# Substitutions in a minibinder against an SGNH hydrolase-type esterase

The target is an SGNH hydrolase-type esterase domain-containing protein from Actinomycetes.

Target sequence: MNGLPADADLVTITAGGNDLGYISSMVRLGTAGRLSSRPLCRPLATALKRRGVPRPSEDDIDRATANLSRVVEETRRRAKRARVLLVDYLTVIGPDTRSSRETPLDEATLGEFRRLGDQVAEVFARTAPRTGAELVTVGKRSREHALGSAEPWVTGLPERLHGSALMGAFHPNGAGMRAVADAIAAHLR

Starting binder: MSKFSKEGNADGDTLKVFHIPEANTPEEIERENEFLEILAERLKDDAKKEGFKKIKYKHISVEEKLQ

Predicted structure:
């Protein structure tokens, strides 16, 4: 937190999904799904699938909550007059997301990611009241903008599995960034 | 009523906005910078109504040393 000045007015926090392996496992398993169609890549695809979707225990969720709580508490200690907002993740795998080239995950795996996404949201929901941070959800609307929707707010797995395109996989796109910014602005009013 | 406390504020003309992402690599940081620019633009009118004259924004890495 060395760059956070004491006179900060607003701090927004979107962190903690990595404790549960959320985006990283989605990229890993999505990559495996894309590679499975190529015979020469099947050993690598199998290796990437060796670990499934994370299944965090209640202890894992408690630890993730404690870690995010420490980030919020240190933020509030350093910037005592700032409003501190916990901004949760956009829905990536929604109820209507289906397997596709951009989301090369079978239905069972999609279901596991819906559960994991709910567990990430629970970490945010537990952290806000115990730390005094203000919870900002993008709400039900982000589910209607998940992968496979008419206007997605997130990107899927790119055609080329390298470089900056891969680094953006399963992250907010421009519309998603605007939606999150709009939700923050509306919350502050 | 003001949406932000003015107590102890050394630069009351500037709304100081910071974002804490999970991003760690230059490419991830660049994406978070894009978001922060969009956020600052969305806040400009509200900040003006609160009496601020400008917005300063920066992201903060979570993996910075906690020493």
């Amino acid at each position: 937190m060395n760059g956070l000045p004491a006179d900060a007015d607003l701090v927004t926090i979107t962190a903690g999904g990595n404790d549960l392996g959320y985006i990283s496992s989605m990229v890993r398993l999505g990559t495996a799904g894309r590679l499975s169609s190529r015979p020469l890549c099947r050993p690598l695809a199998t290796a990437l699938k060796r670990r499934g979707v994370p299944r965090p225990s209640e202890d894992d969720i408690d630890r993730a909550t404690a870690n995010l709580s420490r980030v919020v508490e240190e933020t509030r200690r350093r910037a005592k007059r700032a409003r501190v907002l916990l901004v949760d993740y956009l829905t990536v795998i929604g109820p209507d997301t289906r397997s596709s080239r951009e989301t090369p995950l079978d239905e069972a795996t999609l279901g596991e990611f819906r559960r994991l996404g709910d567990q990430v949201a629970e970490v945010f929901a537990r952290t806000a009241p115990r730390t005094g941070a203000e919870l900002v959800t993008v709400g039900k609307r982000s589910r209607e903008h998940a992968l496979g929707s008419a206007e997605p707010w997130v990107t899927g797995l790119p055609e080329r599995l390298h470089g900056s395109a891969l680094m953006g996989a399963f992250h907010p796109n421009g519309a998603g960034m605007r939606a999150v910014a709009d939700a923050i602005a509306a919350h502050l009013r | 009523m003001s949406k932000f406390s003015k107590e102890g504020n050394a630069d009351g003309d500037t709304l100081k906005v910071f974002h804490i992402p999970e991003a760690n690599t230059p490419e991830e940081i660049e994406r978070e910078n894009e978001f922060l620019e969009i956020l600052a633009e969305r806040l400009k009118d509200d900040a003006k109504k609160e009496g601020f004259k400008k917005i300063k924004y920066k992201h903060i890495s979570v993996e910075e040393k906690l020493q």

All structures and outcomes here are computed, not measured, and come from scoring predicted interfaces.

## Design 1: phenylalanine in place of Ser2, arginine in place of His19

In the starting binder, our first baseline, loop residue Ser2 makes no lasting contact, while His19, on the first strand, hydrogen-bonds to target Thr12. The two substitutions are predicted to improve binding.

Phe2 lies against target Leu188 and pairs with its backbone, and Arg19 hydrogen-bonds to target Thr12 and Thr14. Either the added nonpolar contact or arginine's longer reach could help. Both substitutions enter the baseline.

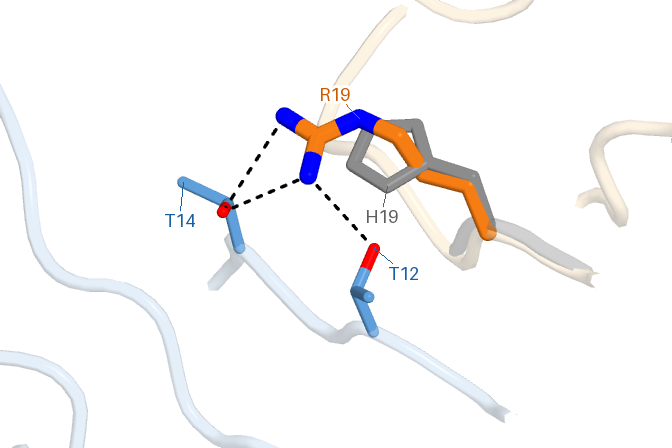
Arginine (orange) in place of His19 (gray), with target Thr12 and Thr14 (blue). These views use one predicted model apiece and draw its polar contacts as dashes; the discussion ignores those that don't recur across predictions.

## Design 2: methionine in place of Ser5, glutamate in place of Ile60

The binder's Ser5 touches target Arg81 and bonds to it through the backbone. Ile60, on the second strand, rests on target Met1, Gly3 and Leu4. This design is superior by the score and becomes the baseline.

Met5 keeps serine's contacts, Glu60 has no stable partner, and the binder's Phe18 picks up target Gly3 and Val11 while losing Ala8. These shifts do not clearly explain the gain.

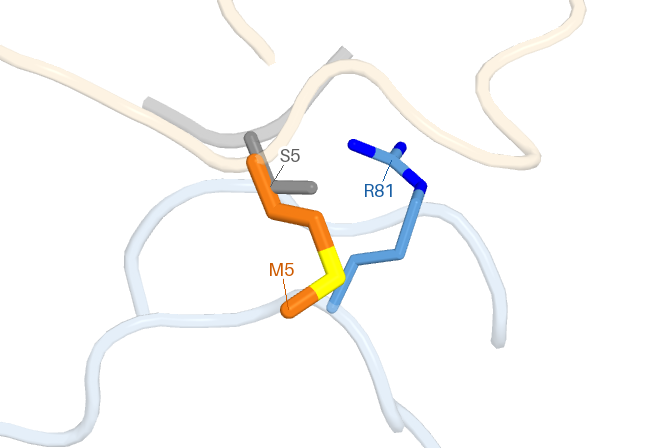
Methionine in place of Ser5, with target Arg81.

## Design 3: leucine in place of Glu22, tryptophan in place of Asp46

Loop residue Glu22 touches target Ala15 and hydrogen-bonds to target Tyr89. Asp46, on the binder's first helix, forms a salt bridge with target Arg189. Predicted affinity decreases, so the baseline stands.

Leu22 finds no lasting contact, while Trp46 packs against target Leu188 and bonds to its backbone. That probably fails to repay the loss of two polar interactions.

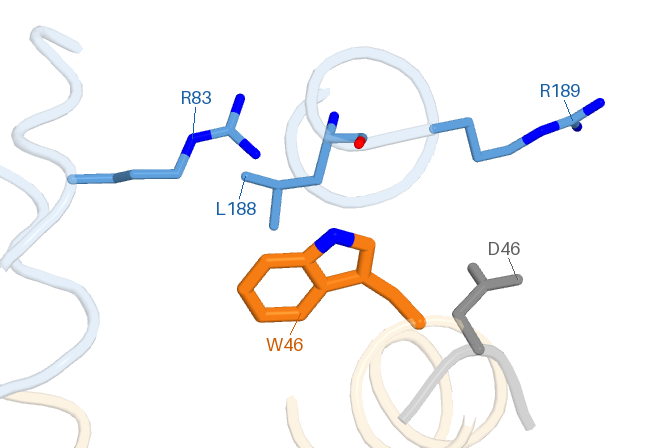
Tryptophan in place of Asp46, with target Arg83, Leu188 and Arg189.

## Design 4: glycine in place of Glu7, serine in place of Leu39

The binder's Glu7 only grazes target Arg81, whereas Leu39, on the first helix, sits against target Ala181 and Ile184. The pair is computed to be unfavorable and is dropped.

Gly7 makes a backbone hydrogen bond to target Arg81, but Ser39 hardly reaches Ala181 and loses Ile184. A small polar residue likely covers this nonpolar patch poorly, though glycine may also loosen its loop.

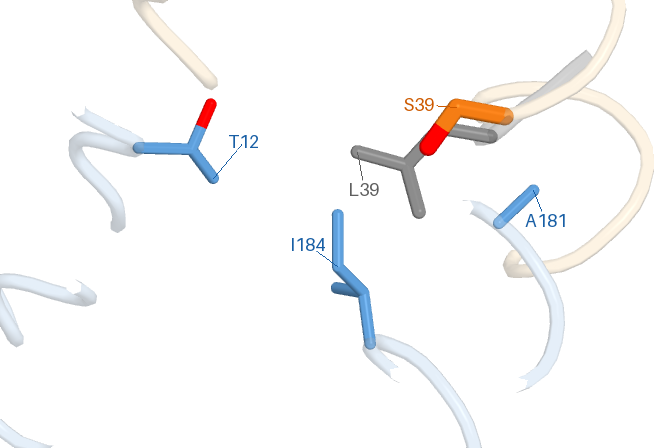
Serine in place of Leu39, with target Thr12, Ala181 and Ile184.

## Design 5: glutamate in place of Phe18, alanine in place of Ile20

On the binder's first strand, Phe18 covers target Gly3, Leu4, Pro5 and Val11, and Ile20 meets target Met1, Val11 and Ile13. The substitutions are predicted to be tolerated, without gain, and are not kept.

Glu18 still touches target Leu4 and Pro5, while Ala20 loses isoleucine's packing. Backbone hydrogen bonds to target Leu10 and Thr12 survive, suggesting that strand pairing matters more here than side-chain bulk.

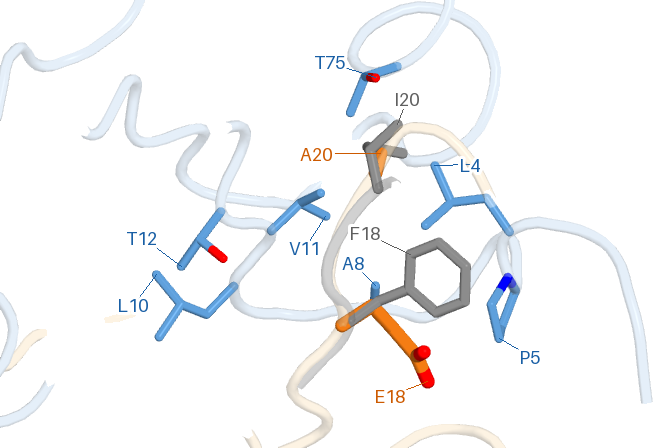
Glutamate in place of Phe18 and alanine in place of Ile20, with target residues including Leu4, Pro5, Leu10 and Thr12.

## Design 6: serine in place of Arg19, valine in place of Arg42

The binder's Arg19 bonds to target Thr12 and Thr14. Its helical Arg42 contacts target Arg178 and Ala181 and forms a salt bridge with Asp182. Predicted affinity holds level, and the baseline stays.

Ser19 retains the bond to target Thr12, and Val42 touches only target Ala181. Relief of repulsion from Arg178 may offset the lost salt bridge.

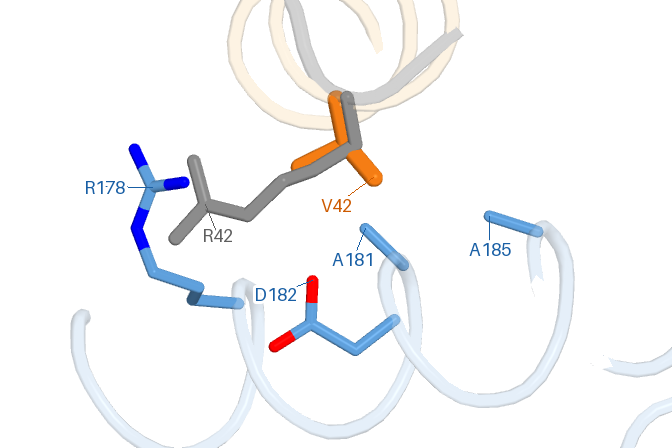
Valine in place of Arg42, with target Arg178, Ala181, Asp182 and Ala185.

## Design 7: serine in place of Pro21, leucine in place of Lys65

Neither Pro21, on the binder's first strand, nor Lys65, on its second helix, engages the target consistently. Predicted affinity increases, and both substitutions join the baseline.

Leu65 settles against target Leu4, Val71, Glu74 and Arg78, with a backbone hydrogen bond to the last. Ser21 brushes target Thr14, whose backbone again pairs with the binder's Ile20. Burial of leucine is a plausible cause, although removing proline may also ease strand pairing.

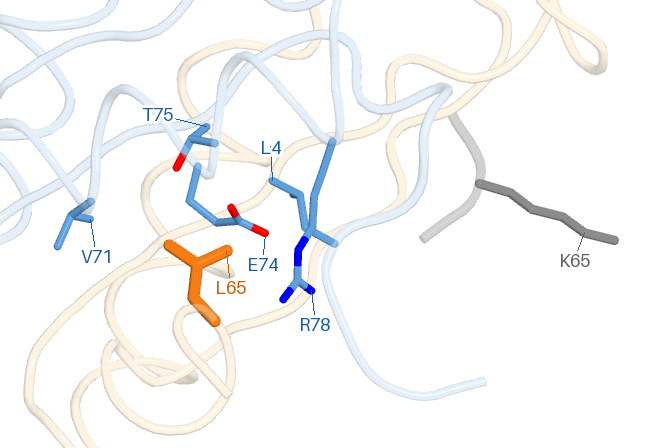
Leucine in place of Lys65, with the old binder overlaid on the new pose beside target Leu4, Val71, Glu74, Thr75 and Arg78.

## Design 8: aspartate in place of Glu22, lysine in place of Arg42

The binder's Glu22 now bonds to the backbone of target Gly16 and Asn18, and its Arg42 still pairs with target Asp182. The design is equivalent by the score and is not adopted.

Asp22 keeps the bond to Gly16, and Lys42 keeps the salt bridge. Conserving both charges apparently preserves enough of each interaction.

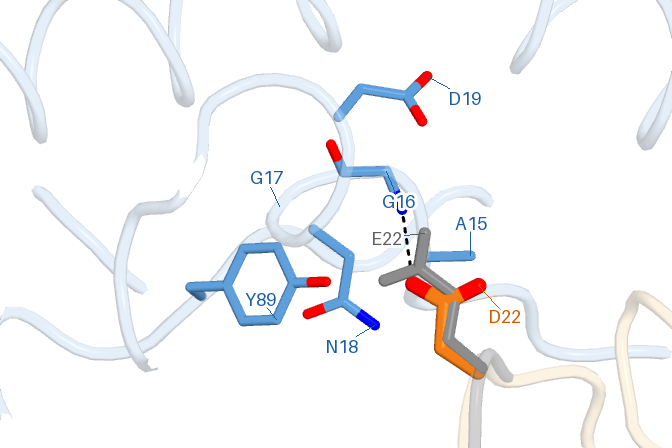
Aspartate in place of Glu22, with target Ala15 through Asp19 and Tyr89.

## Design 9: asparagine in place of Lys16, proline in place of Ser21

The binder's Lys16 pairs with the backbone of target Asp9 and Leu10 and forms a salt bridge with Asp9. Ser21 lightly touches target Thr14. The substitutions are predicted to impair binding and are discarded.

Asn16 preserves the pairing and bonds to the backbone of target Asp7, but loses the salt bridge. Pro21 remains marginal. Removing a positive charge beside two aspartates may be costly, as may returning proline to the strand.

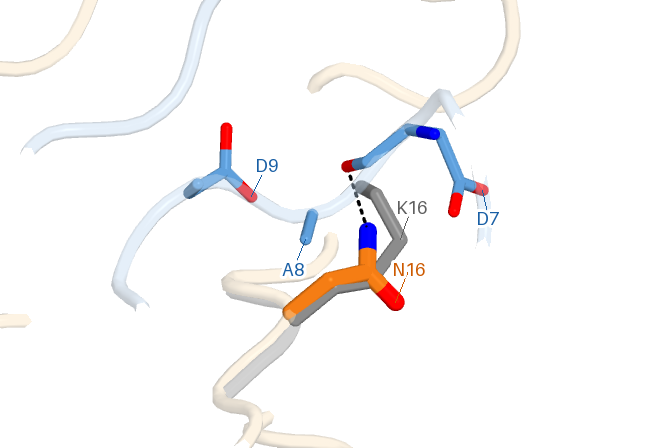
Asparagine in place of Lys16, with target Asp7, Ala8 and Asp9.

## Design 10: tyrosine in place of Phe18, isoleucine in place of Leu65

In the baseline, Phe18 contacts target Leu4, Pro5, Ala8 and Val11, and Leu65 contacts target Leu4, Val71, Glu74 and Arg78. The computed effect is neutral, so neither substitution is kept.

Tyr18 reproduces phenylalanine's contacts. Ile65 packs against only Leu4 and Glu74 but retains the backbone bond to Arg78, so a similar nonpolar side chain seems sufficient.

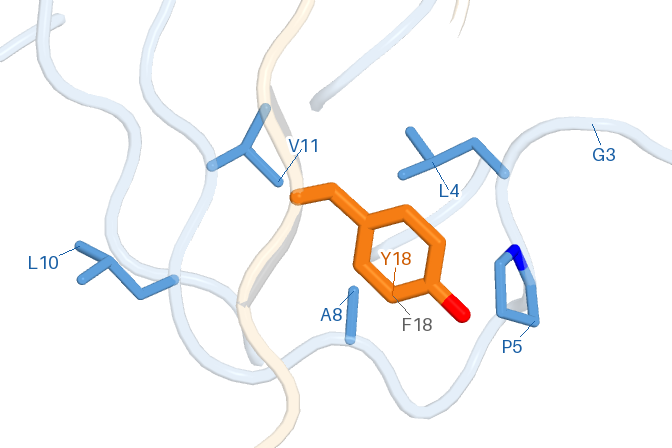
Tyrosine in place of Phe18, with target residues including Leu4, Pro5, Ala8 and Val11.

## Design 11: tyrosine in place of Phe18, tyrosine in place of Arg31

Phe18 occupies the same patch, while Arg31, on the binder's first helix, bonds to the backbone of target Met167. Predicted binding is about the same, and the baseline remains.

Tyr18 again mimics phenylalanine. Tyr31 exchanges the hydrogen bond for packing against target His171 and Met177, perhaps an even trade.

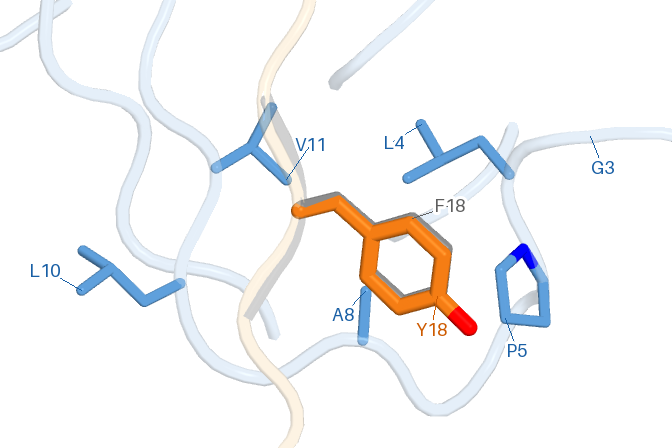
Tyrosine in place of Phe18, with target Gly3, Leu4, Pro5, Ala8, Leu10 and Val11.

## Design 12: aspartate in place of Phe18, arginine in place of Gln67

The binder's Phe18 lies on its nonpolar patch, and the terminal Gln67 just reaches target Arg78. The pair is predicted to be tolerated but offers no advantage and is set aside.

Asp18 loses target Ala8 and Val11 yet keeps its backbone bonds, while Arg67 only skims target Met1 and Arg78. Again, the main chain appears to be what counts at position 18.

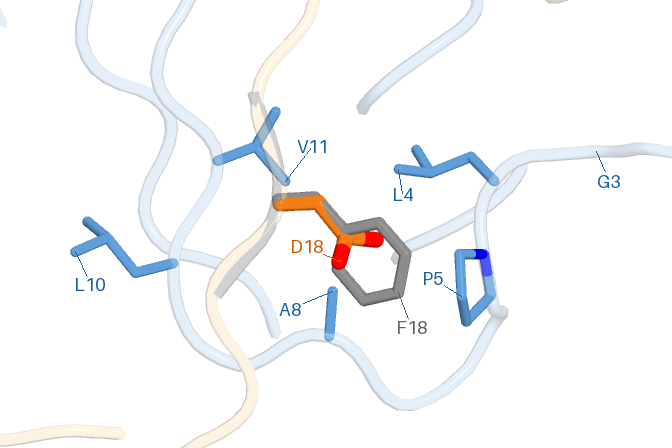
Aspartate in place of Phe18, with target residues including Leu4, Pro5, Ala8 and Val11.

## Design 13: tryptophan in place of Phe4, glutamate in place of Leu65

Loop residue Phe4 nestles among target Asp9, Leu10, Arg83 and Leu188, and Leu65 covers the patch around target Val71. This design is inferior by the score and is dropped.

Trp4 keeps only Arg83 and Leu188, Glu65 disengages, and the binder's first two residues lose backbone hydrogen bonds. The larger ring may displace the N-terminus, and glutamate probably suits a partly nonpolar site containing target Glu74 poorly.

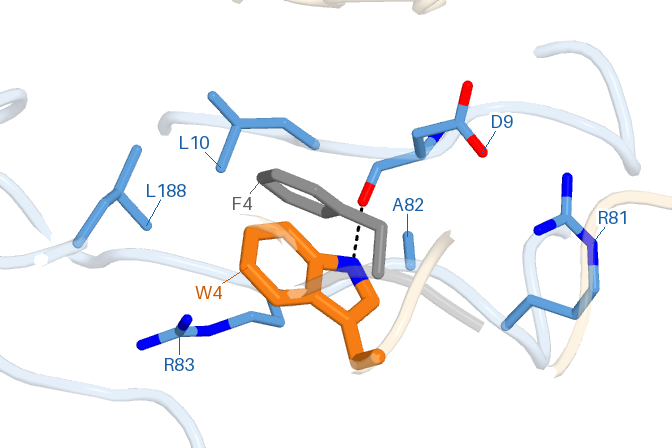
Tryptophan in place of Phe4, with target residues including Asp9, Leu10, Arg83 and Leu188.

## Design 14: asparagine in place of Met5, glutamine in place of Arg19

The binder's Met5 touches and bonds to target Arg81, and its Arg19 bonds to target Thr12 and Thr14. Predicted affinity is essentially unchanged, leaving the baseline in place.

Asn5 keeps only the packing, and Gln19 scarcely meets Thr12. The salt bridge from binder Lys16 moves from target Asp9 to Asp7. The lost hydrogen bonds thus seem dispensable.

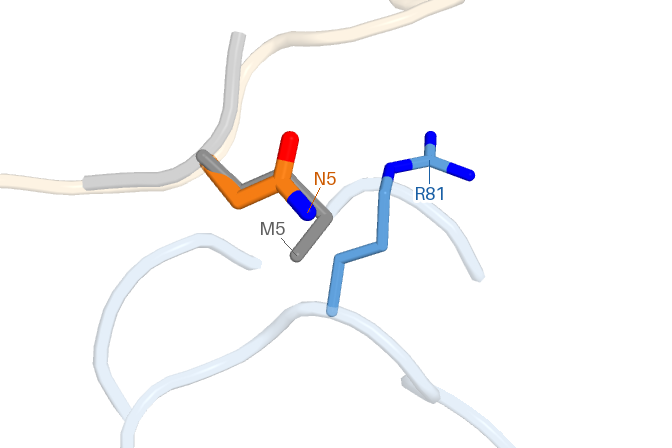
Asparagine in place of Met5, with target Arg81.

## Design 15: isoleucine in place of Phe18, histidine in place of Ser21

The binder's Phe18 spans target Leu4, Pro5, Ala8 and Val11, while Ser21 makes glancing contact with target Thr14. The substitutions are computed to be neutral and are not retained.

Ile18 gives up only Ala8, and His21 rests against Thr14. Both positions appear permissive while the strands stay paired.

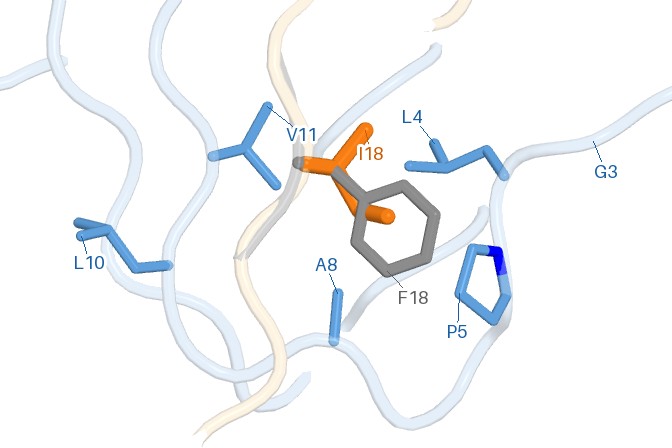
Isoleucine in place of Phe18, with target residues including Leu4, Pro5, Ala8 and Val11.

## Design 16: tyrosine in place of Phe18, histidine in place of Arg19

Binder residues Phe18 and Arg19 contact the target's Leu4 patch and its two strand threonines, respectively. The design is comparable by the score, and the baseline holds.

Tyr18 loses target Val11, and His19 bonds to target Thr12 alone. Since restoring histidine has no evident cost, Phe2 may explain more of the gain in design 1, although it is never tested alone.

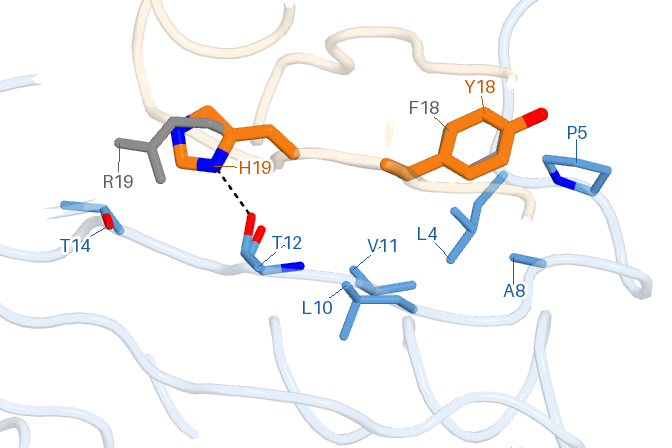
Tyrosine in place of Phe18 and histidine in place of Arg19, with target residues including Leu4, Val11, Thr12 and Thr14.

## Design 17: aspartate in place of Leu15, leucine in place of Lys16

The binder's Leu15 leans on target Asp9, while Lys16 touches target Asp7 and forms a salt bridge with Asp9. The pair is predicted to be severely damaging and is rejected.

Asp15 brings a negative charge close to Asp9, and Leu16 keeps the backbone pairing but cannot form the salt bridge. The binder's N-terminus also loses hydrogen bonds. Replacing attraction with repulsion at this acidic loop is the likely cause.

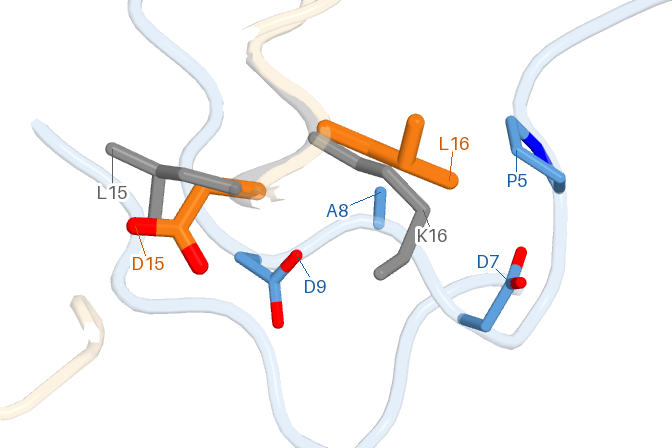
Aspartate in place of Leu15 and leucine in place of Lys16, with target Pro5, Asp7, Ala8 and Asp9.

## The resulting binder

Design 7 is the best of the series and far superior to the start by the score. It carries Phe2, Met5, Arg19, Ser21, Glu60 and Leu65, and its interface is predicted with confidence.

Final sequence: MFKFMKEGNADGDTLKVFRISEANTPEEIERENEFLEILAERLKDDAKKEGFKKIKYKHESVEELLQ

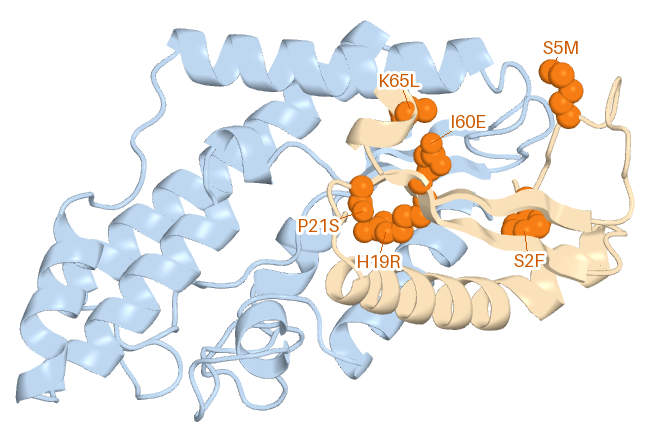
The final complex, with the target pale blue, the binder pale orange and side chains that differ from the start as orange spheres.

## What this target wants

The predictions favor a binder strand whose residues 16, 18 and 20 pair with the target backbone from Asp9 to Thr14. Side chains at binder positions 18 to 20 can vary considerably. Near target Asp7 and Asp9, charge seems to matter more, favoring an uncharged residue at 15 and a positive one at 16.

Around this strand, the favored binder has phenylalanines at 2 and 4 against target Leu188, leucine at 39 against target Ala181 and Ile184, and leucine or isoleucine at 65 near target Leu4. It keeps acidic residues at 22 and 46, whereas 31 and 42 accept alternatives.

Because substitutions come in pairs, individual blame remains an inference. The predictions argue against combining nonpolar residues at 22 and 46, and suggest avoiding a small polar residue at 39, tryptophan at 4 and a charge at 65. Above all, they disfavor an acid at 15 together with loss of the positive charge at 16.